Student: What stands out at this site on the mobile element protein from Gammaproteobacteria?

Tutor: A helical glutamate, which the starting nanobody both hydrogen-bonds and flanks with nonpolar side chains. The structures and binding changes here all come from a computational model assessing predicted interfaces, not from measurement.

Student: Here is the target: MVSLRYREKFRRALYCLAVGEGDVRDRLRGAYNQIRLLRDDEVPQGIRLEWLSILEELTRHGALIQSGVILKDALNHTLSRMRNKTARKIAERIYRIAIDLQ

And the starting nanobody: QVQLVESGGGLVQAGGSLRLSCAASRRTDSIREMAWFRQAPGKEREFVAKIFWVSGSTTYGDSVKGRFTISRDKGKNTVYLQMDSLKPEDTAVYYCAANTSFGVIGYAQFVDYWGQGTQVTVSS

In silico complex, binder last:
Amino acid sequence: MVSLRYREKFRRALYCLAVGEGDVRDRLRGAYNQIRLLRDDEVPQGIRLEWLSILEELTRHGALIQSGVILKDALNHTLSRMRNKTARKIAERIYRIAIDLQ
Amino acid sequence: QVQLVESGGGLVQAGGSLRLSCAASRRTDSIREMAWFRQAPGKEREFVAKIFWVSGSTTYGDSVKGRFTISRDKGKNTVYLQMDSLKPEDTAVYYCAANTSFGVIGYAQFVDYWGQGTQVTVSS
Repeated sequence: MVSLRYREKFRRALYCLAVGEGDVRDRLRGAYNQIRLLRDDEVPQGIRLEWLSILEELTRHGALIQSGVILKDALNHTLSRMRNKTARKIAERIYRIAIDLQ
Repeated sequence: QVQLVESGGGLVQAGGSLRLSCAASRRTDSIREMAWFRQAPGKEREFVAKIFWVSGSTTYGDSVKGRFTISRDKGKNTVYLQMDSLKPEDTAVYYCAANTSFGVIGYAQFVDYWGQGTQVTVSS
């Protein structure tokens, strides 16, 4: 059965992408923070691999840690190294999931 | 609750090759990333390589880049490390690692699950 929670998180992610402040990388921060909270069993099987692939891409460069201290978390470290073209492609992938769930 | 079992270690001459395997014993855990670390006597555990479980995207430590290849077989819940052009300084216990979260597996203190380790010895 379809969980209301995963639809809500993707709807809020789309809201972040559409009306969030800053450039697409800034807006991806908000979107990521919404969809990363879902458990695997909450996400329909048909979109689960794409959802996880998006999370992988947004954490690609890993956290920046020195002497046990996190200087940048994985999302911020990855976004700081990401071109806007790449960020727009990821935003589009999130958008496509969100509109298919409506 | 994830058990990791390494195999494939052994003694090899410099310039030779070995392939390590690490099987994860449970499929119900949400493994996000897997990695290899190594520890030479008297040294800290060193990151060797990691792989994202879904996409297969990889990252390597500088000392092994170009010589080692990490890969996975999702159907077997197994990660591999192909080690080529081995050098005596590659001698270490190699540990398999797995995380159920993203982005921190490259640091030993943030690893969720460790294997028991397998010895690799590279002779001159």

How do they meet?

Tutor: Numbering each chain sequentially, that glutamate is the target's Glu56. Binder Val54 and Ser55 in CDR2 hydrogen-bond to it, while Phe52 and CDR3's Phe102 lie against it. CDR1 reaches target Asp40 through Ser30 and Arg32, and CDR3 extends to target Ala63, Ile65 and Ile70. Each candidate is compared with the reference, the best design so far.

Student: What does G103Q do in CDR3?

Tutor: It ranks far worse. Binder Gly103 makes a backbone-to-backbone hydrogen bond with Ala63 in a target loop, and with glutamine the complex cannot be modelled reliably. Such a close approach may leave no room for a side chain, or may need glycine's flexibility.

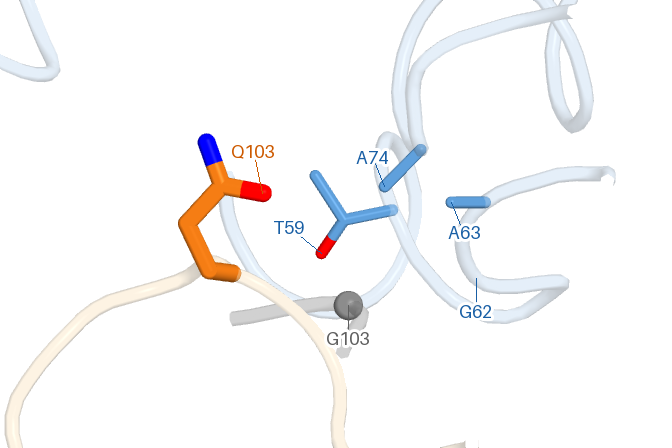
G103Q near target Thr59, Gly62, Ala63 and Ala74, with the old side chain gray, the new one orange and target residues blue. Throughout, dashed lines are the polar contacts of just the one model drawn; the text follows the consensus of the predictions, so the two can differ.

Student: And R32Y, in CDR1?

Tutor: Computed binding goes down sharply. Arg32 forms a salt bridge with target Asp40, whereas the tyrosine candidate has no trustworthy placement. A neutral ring cannot replace that charge pairing, which probably explains the loss.

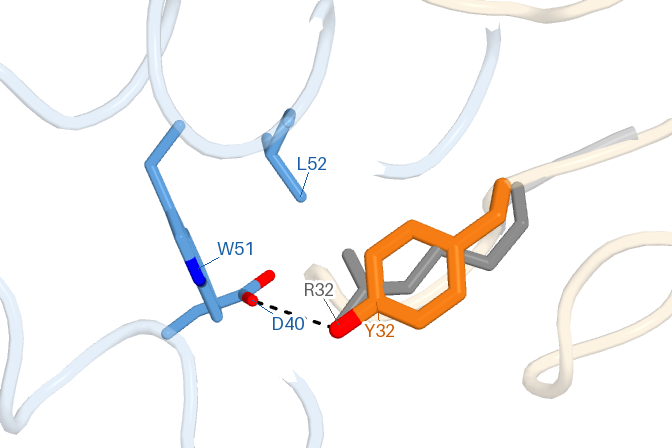
R32Y with target Asp40, Trp51 and Leu52.

Student: How does F52H fare in CDR2?

Tutor: It is predicted to be very damaging. Phe52 rests against target Glu56 and Arg60, whose side chains offer nonpolar stems beneath their charged tips. Histidine leaves the binding arrangement uncertain, perhaps because its smaller, more polar ring covers those stems poorly.

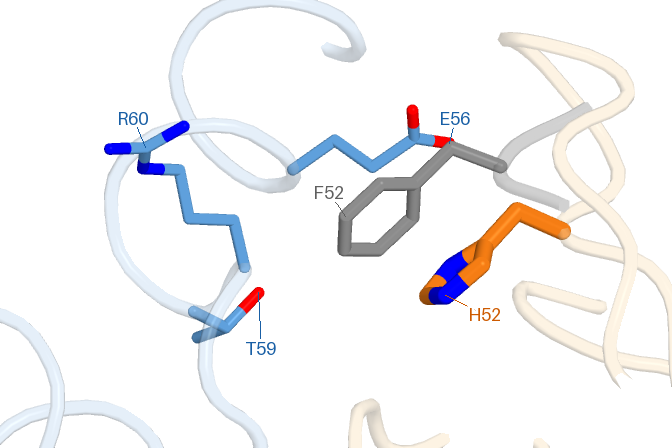
F52H beside target Glu56, Thr59 and Arg60.

Student: What about F52Q at the same position?

Tutor: This ranks worse than the reference. Gln52 keeps contact with target Glu56 and gains a hydrogen bond to its backbone, but loses Arg60. Together with histidine, this suggests that a broad nonpolar face matters more here than polar bonding.

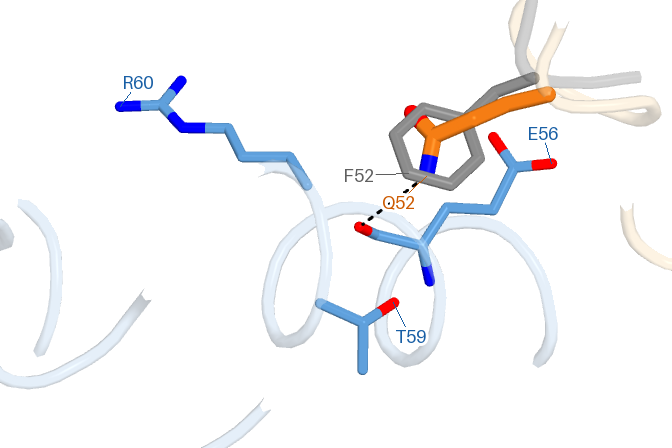
F52Q beside target Glu56, Thr59 and Arg60.

Student: What happens with F110W in CDR3?

Tutor: It is predicted to be tolerated, ranking about level. Tryptophan lies against target Ile65 and Ile70 just as phenylalanine does. Either ring seems to suit these hydrophobic side chains, and the extra bulk brings no evident gain, so Phe110 stays.

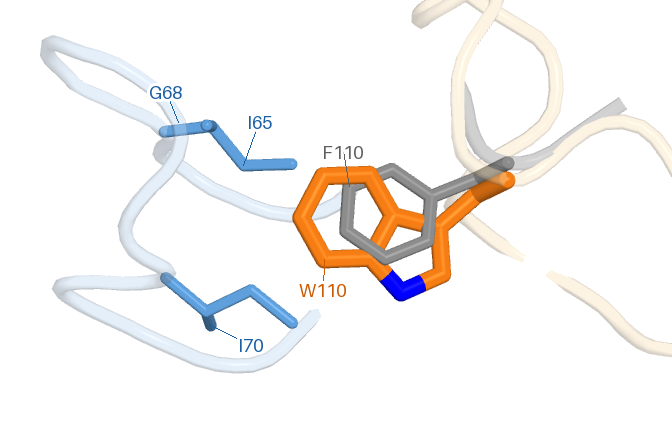
F110W with target Ile65, Gly68 and Ile70.

Student: Suppose CDR2 takes a charge reversal, K50D?

Tutor: That is expected to hurt. Lys50 only grazes target Arg60, and aspartate makes no lasting target contact, so the opposite charges form no salt bridge. Binder Ser30 also loses its hydrogen bond to target Asp40, hinting at a wider shift in how the nanobody sits.

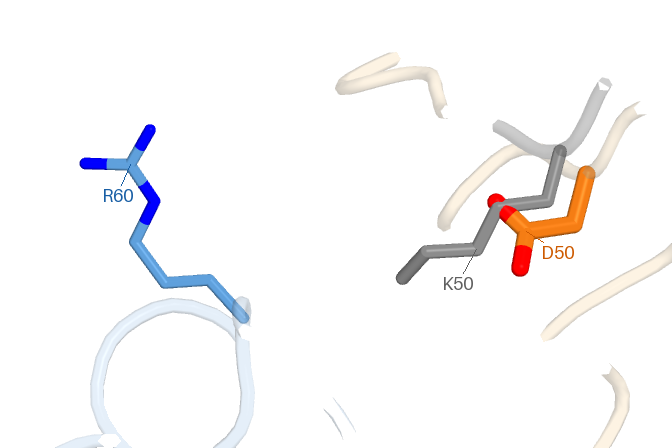
K50D near target Arg60.

Student: Where does F110I rank?

Tutor: Far worse. The phenylalanine's contacts with target Ile65 and Ile70 give way to a complex that cannot be placed with confidence. Isoleucine is hydrophobic too, but presumably lacks the ring's reach and flat surface.

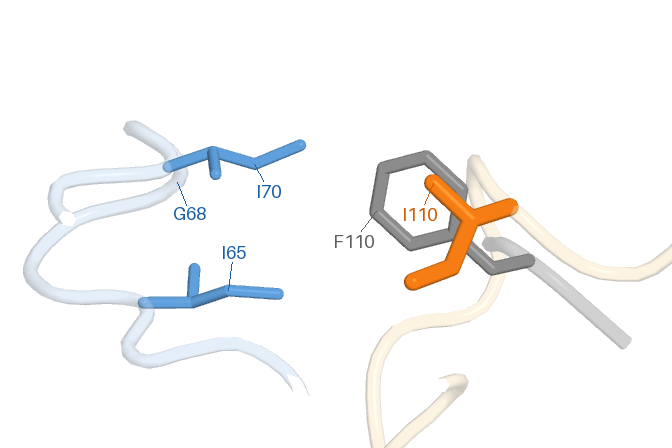
F110I with target Ile65, Gly68 and Ile70.

Student: And leucine there, F110L?

Tutor: It is predicted to weaken binding greatly. Leu110 still meets target Ile70 but loses Ile65, and the bond from binder Ser30 to target Asp40 disappears. Leucine apparently cannot span both isoleucines as the aromatic rings do.

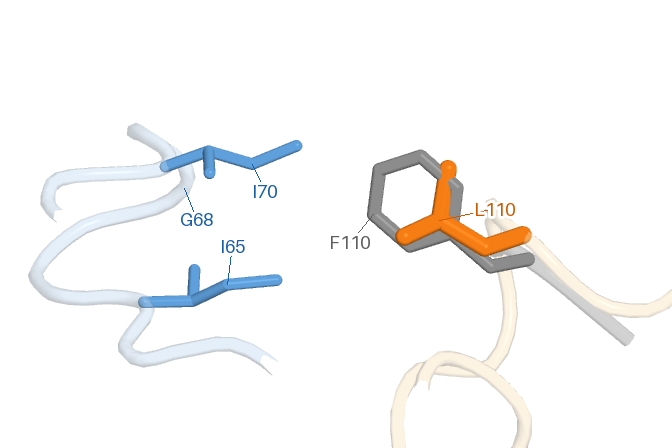
F110L with target Ile65, Gly68 and Ile70.

Student: What comes of G103P?

Tutor: Computed binding drops steeply. Where glycine bonds to the backbone of target Ala63, proline yields no dependable model of the complex. It adds bulk, restricts the backbone and lacks an amide hydrogen. Since glutamine also fares badly, glycine's small size or flexibility is the likelier common explanation.

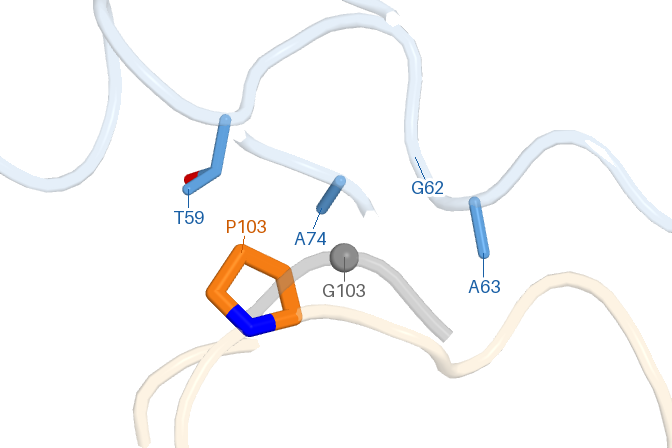
G103P near target Thr59, Gly62, Ala63 and Ala74.

Student: How about S101Y, also in CDR3?

Tutor: It ranks better and becomes the reference. Neither serine nor tyrosine touches the target consistently, but binder Arg32 gains a contact with target Leu52. The larger ring may influence how the neighbouring loops settle, which would make the benefit indirect.

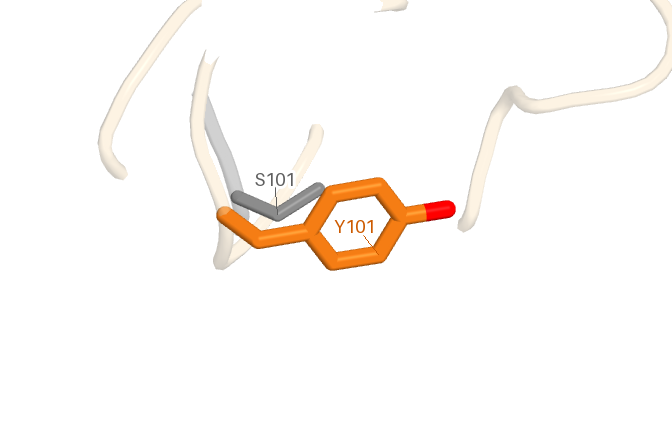
S101Y, with no target residue close enough to be drawn.

Student: With Tyr101 in place, what does F102Q do?

Tutor: The substitution is expected to hurt badly. Phe102 covers Leu55, Glu56 and Thr59 on the target helix, while the glutamine candidate has no convincing bound position. A flexible polar amide is probably a poor replacement for a ring on this partly nonpolar surface.

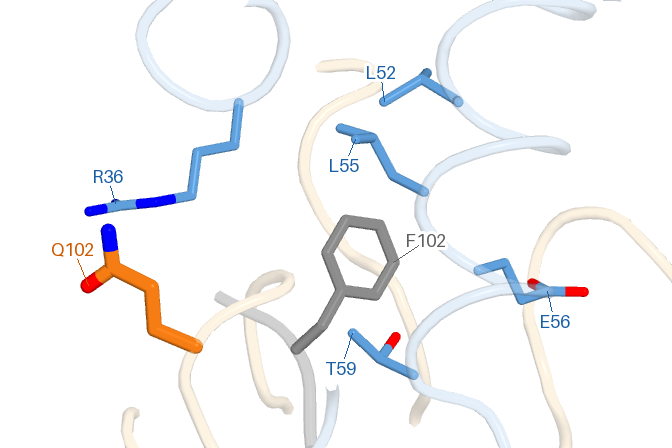
F102Q with target Arg36, Leu52, Leu55, Glu56 and Thr59.

Student: What is the prediction for G56R in the binder's CDR2?

Tutor: It is predicted to be advantageous, so Arg56 joins Tyr101 in the reference. Neither the glycine nor the arginine holds a target contact, and binder Phe110 actually loses target Ile70, keeping Ile65. The contacts do not explain this gain.

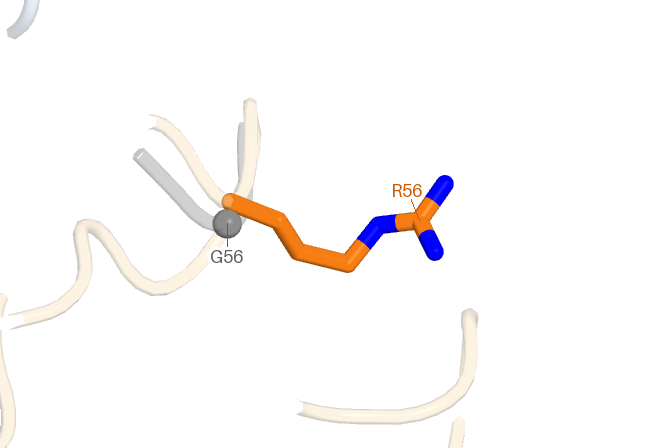
G56R, with no target residue near enough to be shown.

Student: How does F110V compare with that reference?

Tutor: It ranks much worse. Phe110 now leans on target Ile65 alone, yet replacing it with valine leaves the docking unresolved. As with isoleucine and leucine, a smaller aliphatic side chain seems unable to stand in for the ring.

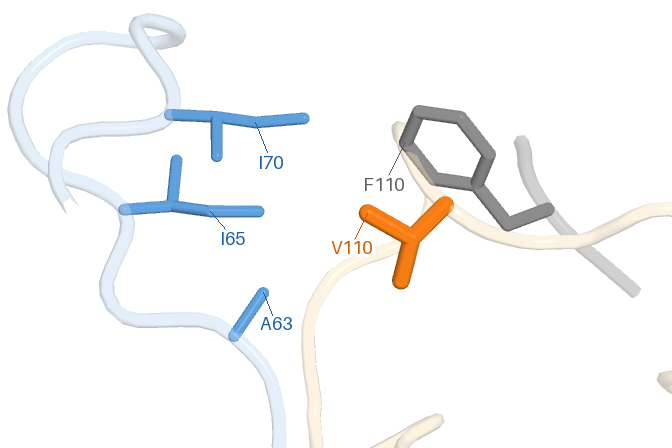
F110V with target Ala63, Ile65 and Ile70.

Student: And F102Y?

Tutor: Computed binding is essentially unchanged. Tyrosine retains phenylalanine's contacts with target Leu55, Glu56 and Thr59. Set beside glutamine, that suggests the ring is what counts and the hydroxyl adds little. The reference keeps Phe102.

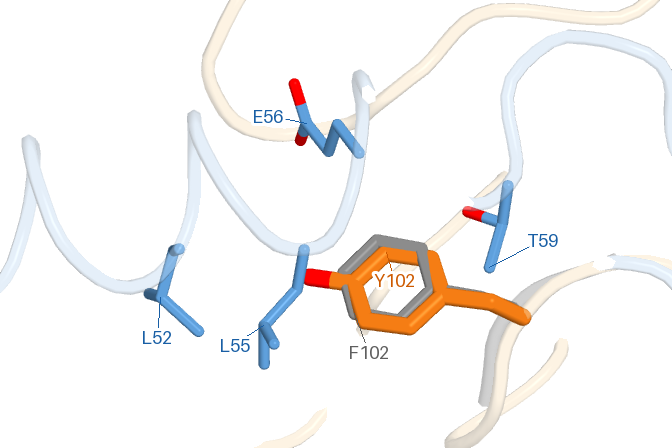
F102Y with target Leu52, Leu55, Glu56 and Thr59.

Student: What does V104I do in CDR3?

Tutor: It is predicted to weaken binding substantially. Val104 only brushes target Ala63 and Ile65. Isoleucine sits more firmly against Ile65, but binder Tyr107 loses a hydrogen bond that it makes to the Ile65 backbone in the current reference. The extra carbon may push the loop out of alignment, costing more than the closer packing returns.

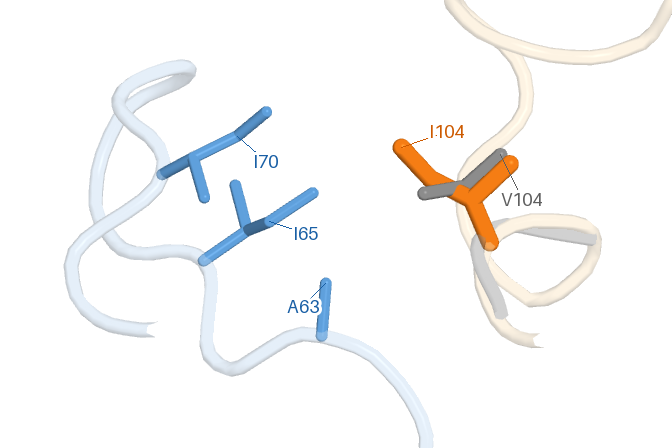
V104I with target Ala63, Ile65 and Ile70.

Student: And G106M in the same loop?

Tutor: Computed binding goes up, and this candidate becomes the reference. Gly106 has no regular target contact, while methionine lightly touches Gly62 in the target loop. It may fill a little space or steady CDR3, though so faint a contact explains little by itself.

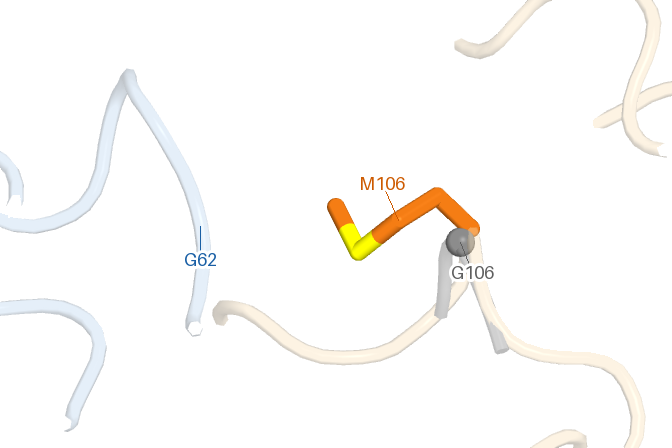
G106M near target Gly62.

Student: Which design ranks best overall?

Tutor: The one carrying S101Y, G56R and G106M. It ranks far better than the start, and its interface is predicted with confidence.

Its sequence is: QVQLVESGGGLVQAGGSLRLSCAASRRTDSIREMAWFRQAPGKEREFVAKIFWVSRSTTYGDSVKGRFTISRDKGKNTVYLQMDSLKPEDTAVYYCAANTYFGVIMYAQFVDYWGQGTQVTVSS

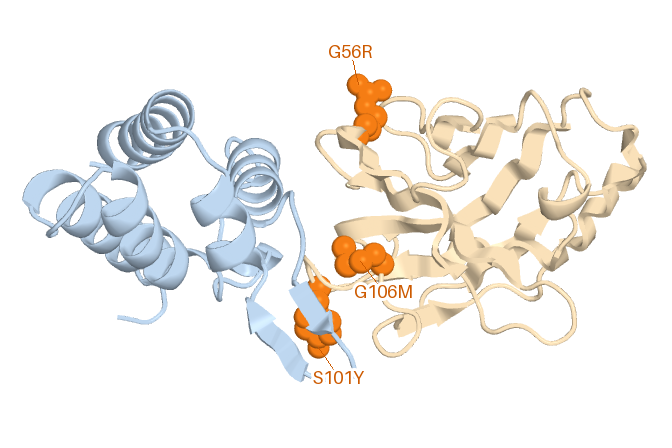
The whole final complex, with the target pale blue, the binder pale orange and side chains that differ from the start as orange spheres.

Student: So what does this target want from a binder?

Tutor: The predictions favor surrounding target Glu56 with hydrogen bonds and nonpolar surface. In the best design, the backbones of binder Trp53, Val54 and Ser55 bond to it, as does the Ser55 side chain, and Val54 also meets target Leu49 and Leu52. Those three binder positions have no substitutions here, so their preferences remain open.

Alongside them, the predictions favor phenylalanine at binder position 52, phenylalanine or tyrosine at 102, and Arg32 opposite target Asp40. At the target's loop and strand, they favor Gly103 for the backbone bond to Ala63, Val104 beside a Tyr107 bonded to Ala63 and Ile65, and phenylalanine or tryptophan at 110 against Ile65.

They argue against histidine or glutamine at 52, glutamine at 102, smaller aliphatic residues at 110, added bulk at 103 or 104, and giving up the positive charge at 32 or reversing it at 50. The predicted gains come from keeping the main contact residues and enlarging small ones that have little or no direct contact with the target, as with Arg56, Tyr101 and Met106.